# A helical minibinder against Q9ZU90

The starting design is a helical minibinder of 100 residues, set against the protein with UniProt accession Q9ZU90. All structures and binding outcomes here are computed estimates, and none has been measured.

Target sequence: MKTELEEEEEEEWRSVHEVLLIVLPYLHSLFELLSMIRVSRSLRDAIRDETALWTKLVIEPPLSSRLTDDILSEFSSKSAGKLKTLILRQCLMVTNKGLRRVVDANPLITKIIVPGCSGLTPEGIMECVESLSKNNHKLETLHINGVNGFTKQHLSALYTYLSSEGTIDLEVCPKCDEVRMIPSCSRESCNQKQRKCRGCWLCIPRCAECAVCLVGSDTESQEAACGNDDVLCLECWLVLPKCRFCNKPYCTNHSSRRHEIAITDAASRPSFECEACYYRAGTNPYEVDYQI

Starting binder sequence: TDQERINDYMQEANELQDEGNYELAVLMFFLAILISRELGDKTMVAQIYNRLATLFSQMGNHELAIWWYMFALDVATELGDQETIQDVRDELERIKSQHE

Folding the sequences together gives this model.
Amino acid sequence: MKTELEEEEEEEWRSVHEVLLIVLPYLHSLFELLSMIRVSRSLRDAIRDETALWTKLVIEPPLSSRLTDDILSEFSSKSAGKLKTLILRQCLMVTNKGLRRVVDANPLITKIIVPGCSGLTPEGIMECVESLSKNNHKLETLHINGVNGFTKQHLSALYTYLSSEGTIDLEVCPKCDEVRMIPSCSRESCNQKQRKCRGCWLCIPRCAECAVCLVGSDTESQEAACGNDDVLCLECWLVLPKCRFCNKPYCTNHSSRRHEIAITDAASRPSFECEACYYRAGTNPYEVDYQI
Amino acid sequence: TDQERINDYMQEANELQDEGNYELAVLMFFLAILISRELGDKTMVAQIYNRLATLFSQMGNHELAIWWYMFALDVATELGDQETIQDVRDELERIKSQHE
Repeated sequence: MKTELEEEEEEEWRSVHEVLLIVLPYLHSLFELLSMIRVSRSLRDAIRDETALWTKLVIEPPLSSRLTDDILSEFSSKSAGKLKTLILRQCLMVTNKGLRRVVDANPLITKIIVPGCSGLTPEGIMECVESLSKNNHKLETLHINGVNGFTKQHLSALYTYLSSEGTIDLEVCPKCDEVRMIPSCSRESCNQKQRKCRGCWLCIPRCAECAVCLVGSDTESQEAACGNDDVLCLECWLVLPKCRFCNKPYCTNHSSRRHEIAITDAASRPSFECEACYYRAGTNPYEVDYQI
Repeated sequence: TDQERINDYMQEANELQDEGNYELAVLMFFLAILISRELGDKTMVAQIYNRLATLFSQMGNHELAIWWYMFALDVATELGDQETIQDVRDELERIKSQHE
């Protein structure tokens, strides 16, 4: 009799506030926060009162494609000048002025991570970092890959504004002497003192998925569907979804180029057609009416 | 197990959503997302995104519903999951045609 009744002791419904506190540390993006705010006034008010949330602002796809300087200022204002970490991934519409406004309003920023923000320039980044250096404030992290035009002089000057353990995701490539991102390589043979694989993406052939180098006589590269002679290591090739026709995968970054294949059999497994196979079929008169 | 926890959170979230308790439903879906991301179960993540989209559609917030469907579509496309891709596109068309 009591067996069904006492099984309810694990039905302790945590209050909305208690469950929210468990979830909050693991929310990664502004879009997740904005979604919760729209559920109820209770969630909105609880999120607004949690000041630790508003020291970090993360904007990434798909929201990043809509982010203007004015919208960025609006979202950053929620920190009330307490922002410490700013992460903008692929925010193509953000300009030097928009970034500068956020930095000027938030003098406590220690991390600026703006990969793929091609609307920014080295001069704009320099101005922001110089502004933050006032009052003995030291920047800890500066990730600026995808911003074009950094020189050695820029890089040297940027390091004068960082803390002693501060990091920049660009360095001088030992192969081409340009300021580039230099991926790390996890291959065991590259952990040796050889340093032969140390170089930027233009100088060292690498797996398009995991960035391990593909130099040396015992490395076999696999073709990717991504184009431009992109290649994969065997390990990544084996696990990535493949084009149904040519058996070549896209890397994760290019997965949006897949074309759906209509499924005519319920037992058929999901698959895609890569761009090369899709366009070849469309231009081949023999294949013009093919059905997959 | 973690998979059983995901299933429990999903079942609980669905029941709460059916009862109109959207506050707890959203939180249970996010608990399931946290475990699913930790396990690398992108198929489950796409399913949860789809459920969140349905939840916002039921609340009348069609803009957020469309965005959560687009999240589900992005993950399903990465996986090559044609069934999920088609389901999400069908739901997007329903929202657009009925939003008049």

Helix 2 of the binder lays L24, L27, F30, L31 and L34 along a hydrophobic stretch of the target that includes V16, V19, V23, Y26 and M36. Polar contacts flank this strip: binder E23 hydrogen-bonds to target S40, and binder R37 forms a salt bridge with target E32. From helix 3, F56 and M59 rest against target V39.

Helix 4 gathers L64, W67, W68 and F71 around target F31, with a hydrogen bond from W68 to target S35 and a salt bridge from binder E63 to target R66. The end of that helix and helix 5 reach a separate patch, which includes target R258, E260 and S271.

## Helix 4 at target F31

The first mutant combines L64W, W67Y, W68F and F71I, which together are predicted to make the binder bind worse. All of the original residues touch target F31, and the mutant has no reliable placement on the target, so its new contacts cannot be read. Reshaping the whole cluster may spoil its fit, and phenylalanine cannot supply the hydrogen bond that W68 gives to target S35, but no single substitution can be blamed. The starting design remains the running best.

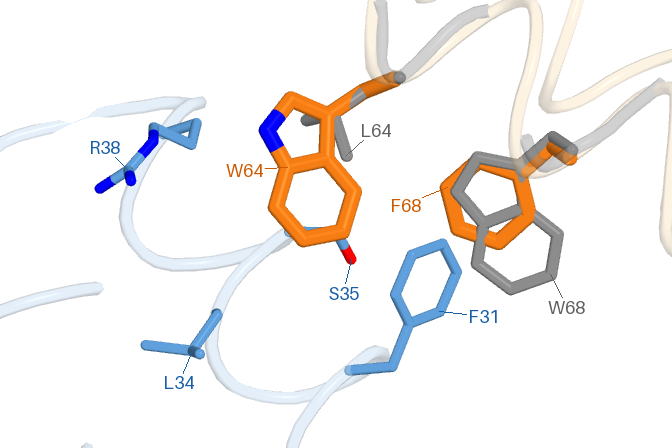
L64W and W68F near target F31, L34, S35 and R38, with the old binder laid onto the new pose, old side chains in gray, new ones in orange and target residues in blue. Dashes in these pictures mark polar contacts in a single prediction; the text counts only contacts that most of the models share.

## Helix 2 and the edge of helix 4

Per the model, L34F, L39H, G40N and M70R together move binding upward. On helix 2, binder L34 touches target Y26, while the larger F34 also reaches target L27. On helix 4, M70 has no consistent partner, whereas R70 lies against target Y290. Binder positions 39 and 40 make no stable contact before or after. An aromatic ring covering more of the hydrophobic stretch is a plausible source of the gain, though it is not tested alone. All four substitutions are carried forward.

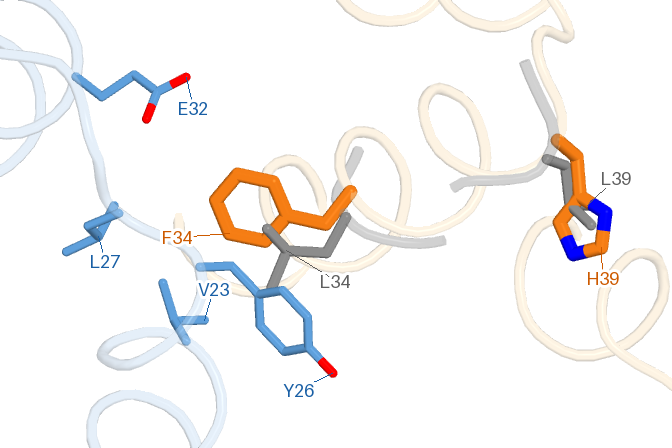
L34F and L39H, shown with target V23, Y26, L27 and E32.

In this binder, R70Y leaves predicted binding about the same. The tyrosine leans on target R66 instead of Y290, and the pose shifts. Binder E23 picks up target V16, F71 picks up target L63, and D74 picks up target P62. These contacts bring no clear net benefit, so R70 stays.

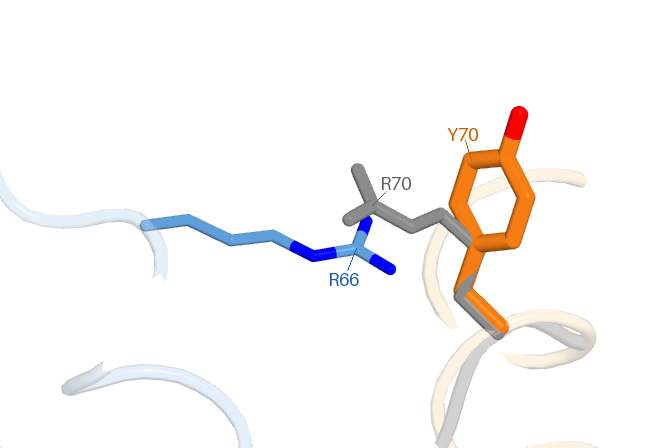
R70Y beside target R66, with the old binder laid onto the new pose.

With F30M, the binder is expected to bind much as before. Methionine sits against target E32 and M36 just as the phenylalanine does, while binder E23 and L27 gain contacts with target V16 and L43, respectively. A flexible hydrophobic side chain appears able to stand in for the ring in this part of helix 2. The running best keeps F30.

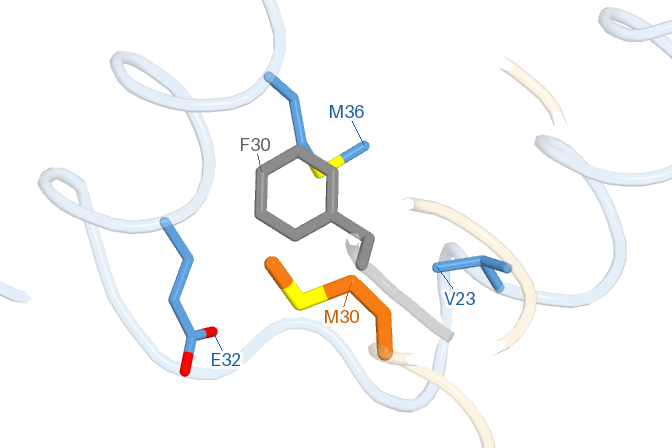
F30M among target V23, E32 and M36.

Modelled binding after R70L moves neither up nor down to any clear degree. Leucine touches target Y290 as arginine does, which suggests that the positive charge at binder position 70 contributes little. The substitution is not retained.

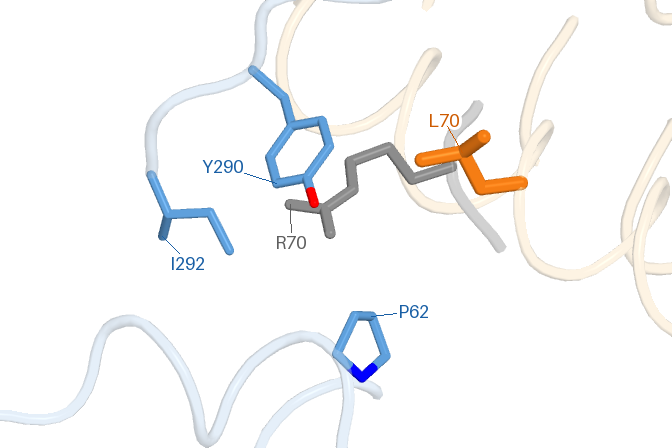
R70L with target P62, Y290 and I292.

E38Y gives predicted binding a slight boost. Neither glutamate nor tyrosine holds a lasting contact with the target from this position late in helix 2, so the contacts do not explain the gain. The mutant becomes the running best.

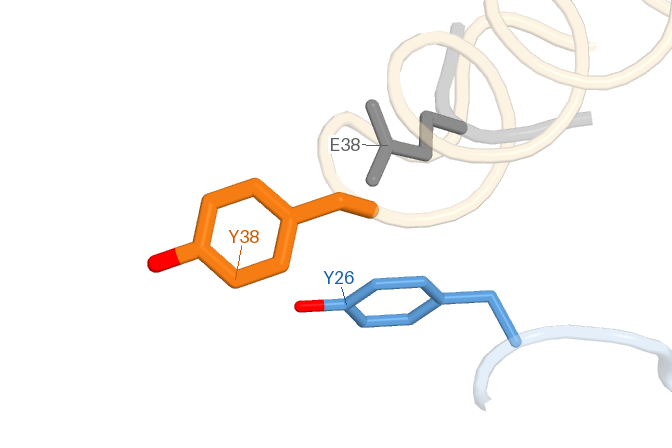
E38Y, shown with target Y26.

## Binder position 64 and the target helix from F31 to R38

Y38E and L64F together are predicted to make the binder bind better. Binder position 38 returns to glutamate and still has no regular partner. On helix 4, L64 touches target F31 and R38, and F64 keeps these while adding target L34 and S35. The broad ring seems to cover this face of the target helix more fully than leucine can. Because Y38E merely undoes the previous step, the mutant differs from the earlier E38 running best only by L64F, which points to the phenylalanine as the source of the gain. E38 and F64 are carried forward.

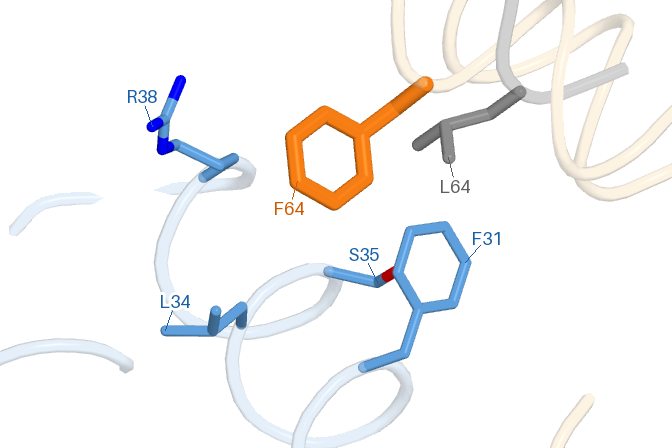
L64F against target F31, L34, S35 and R38.

Relative to the running best, computed binding moves downward after F64L and F71W. Leucine at binder position 64 still meets target F31, S35 and R38 but loses target L34. W71 touches target F31 and P62 as F71 does, so its extra bulk finds no new partner. Either substitution could be responsible, and neither is kept.

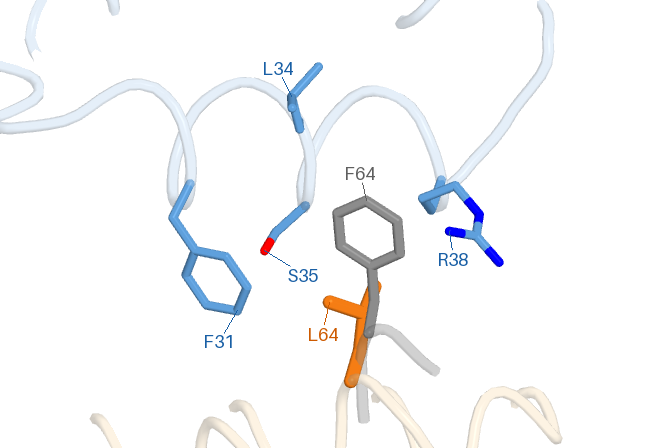
F64L beside target F31, L34, S35 and R38.

Pairing M59Q with F64L reduces predicted binding. On helix 3, M59 packs against target V39, while Q59 hydrogen-bonds to that residue's backbone. L64 gives up target L34 and S35, and binder W68 loses a contact with target E32. The new hydrogen bond apparently does not make up for the thinner packing, and the running best is unchanged.

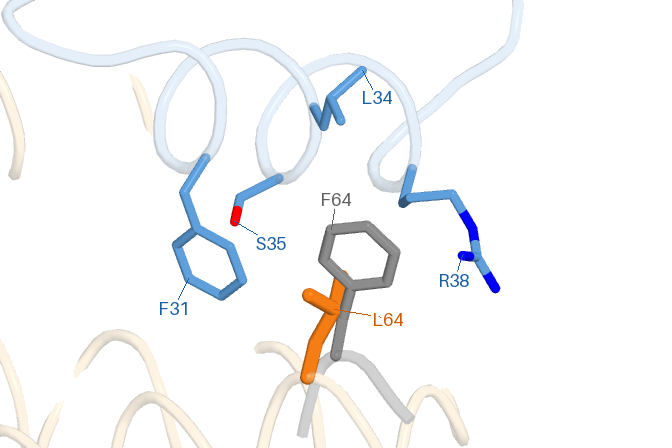
F64L in the mutant that also carries M59Q, with target F31, L34, S35 and R38.

F64L with D81N is expected to make the binder bind worse. Binder position 81 lies in a loop and has no steady hold on the target as either aspartate or asparagine. L64 again falls short of target L34, which makes the loss of the ring the likelier cause. Both substitutions are dropped.

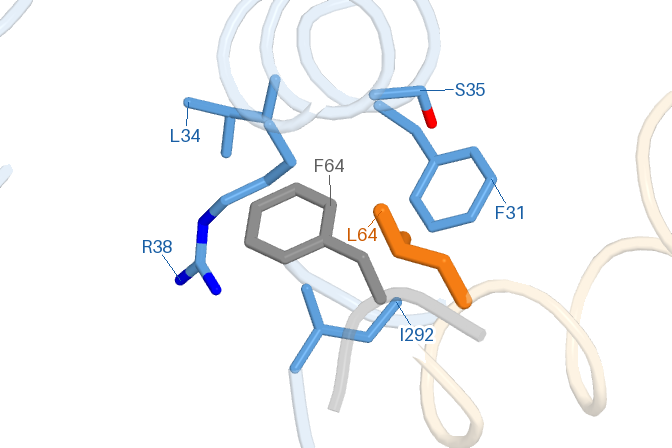
F64L with target F31, L34, S35, R38 and I292.

Per the model, binding after F64L and I85F stays roughly level. L64 once more lacks the contact with target L34. On helix 5, however, F85 reaches target P270, where I85 in the running best has no stable partner, and the pose shifts. The added packing may offset a loss at position 64, although I85F is not tested alone. The running best keeps F64 and I85.

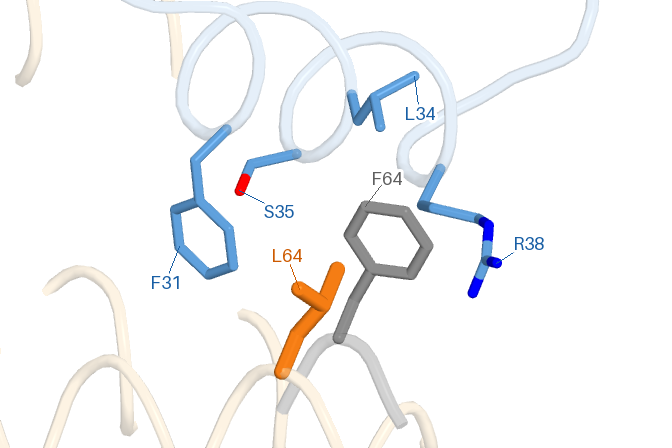
F64L in the mutant that also carries I85F, with target F31, L34, S35 and R38.

## Helices 3 and 4 and the loop between them

In this binder, N61E, R70Q and F71L together boost predicted binding. In the loop, N61 only grazes target R38, whereas E61 packs against it and forms a salt bridge. Binder R70 has no persistent contact in the running best, and neither does Q70. L71 keeps the contacts that F71 makes with target F31 and P62. Nearby, binder W67 gains target L63 and R66, while W68 loses target E32. Pairing a carboxylate with the target's arginine is an appealing explanation, but the effects of the substitutions cannot be separated. All three are carried forward.

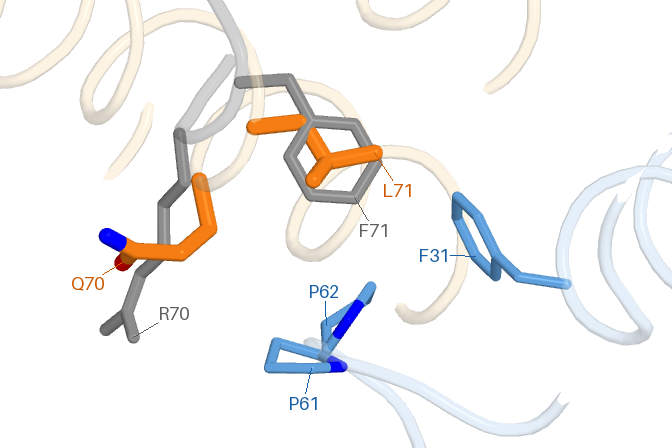
F71L and R70Q near target F31, P61 and P62.

F64I, W68S and Q82N are predicted to make the binder bind far worse. I64 keeps target S35 and R38 but loses target F31 and L34. S68 still touches target F31, but lacks the tryptophan's packing and hydrogen bond with target S35. On helix 5, Q82 rests on target S271, while N82 hydrogen-bonds to that residue's backbone and touches target E260 and P270.

The pose also shifts, and binder L24, L27 and F30 lose target V19, V23 and L27, respectively. Binder F34 gains target E32, and E23 gains target V39 but comes close to the like-charged target E12. Removing two large aromatics probably hollows out the helix 4 cluster and unsettles helix 2 with it. None of these substitutions is kept.

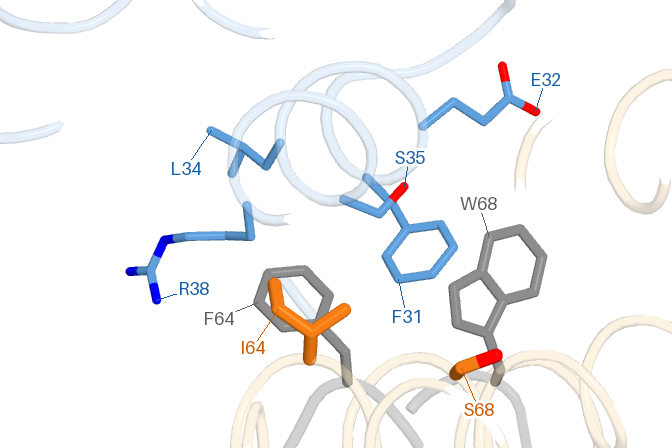
F64I and W68S with target F31, E32, L34, S35 and R38.

After M59I, modelled binding shows no clear movement from the running best. Isoleucine rests on target V39 as methionine does, so either hydrophobic side chain seems to serve. Elsewhere, binder D8 gains a salt bridge with target K2 but approaches the like-charged target E10, and binder F30, T77 and Q86 lose packing against target L27, R258 and I263, respectively. M59 stays.

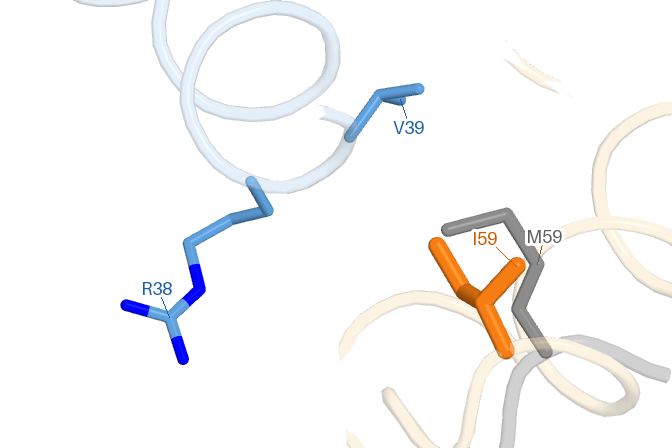
M59I beside target R38 and V39.

## The whole interface

The best design overall is the mutant that introduces N61E, R70Q and F71L. Relative to the start, it carries L34F, L39H, G40N, N61E, L64F, M70Q and F71L. It is predicted to bind far better than the starting design, and its interface is modelled with confidence.

Final binder sequence: TDQERINDYMQEANELQDEGNYELAVLMFFLAIFISREHNDKTMVAQIYNRLATLFSQMGEHEFAIWWYQLALDVATELGDQETIQDVRDELERIKSQHE

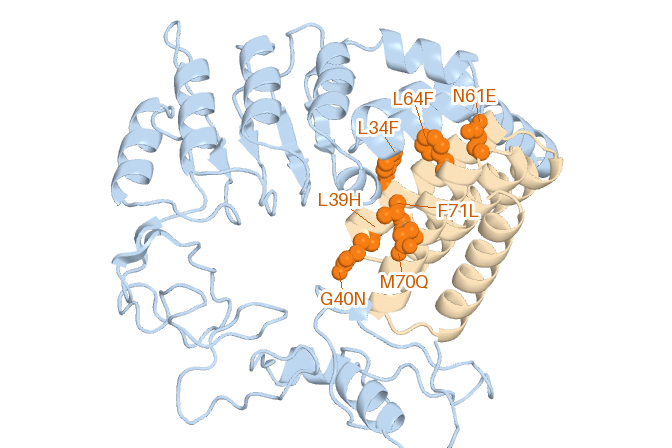
The final complex, with the target in pale blue, the binder in pale orange and the side chains that differ from the start as orange spheres.

The predictions favor a binder that covers two neighboring hydrophobic surfaces. On helix 2, L24, L27, F30, L31 and F34 follow the target from V16 to M36, and methionine is tolerated at position 30. On helix 4, F64, W67, W68 and L71 surround target F31. Phenylalanine at 64 has the strongest support, probably because it reaches target L34 where leucine does not. Leucine suffices at 71 in the best design, and either methionine or isoleucine at 59 suits target V39.

Around these surfaces, the favored design places complementary polar groups: binder E23 at target S40, R37 at target E32, E61 at target R38 and E63 at target R66. Binder position 70 accepts varied side chains. The predictions argue against shrinking F64 and W68 or replacing the whole helix 4 cluster at once, and new contacts at the rim do not by themselves mean better predicted binding.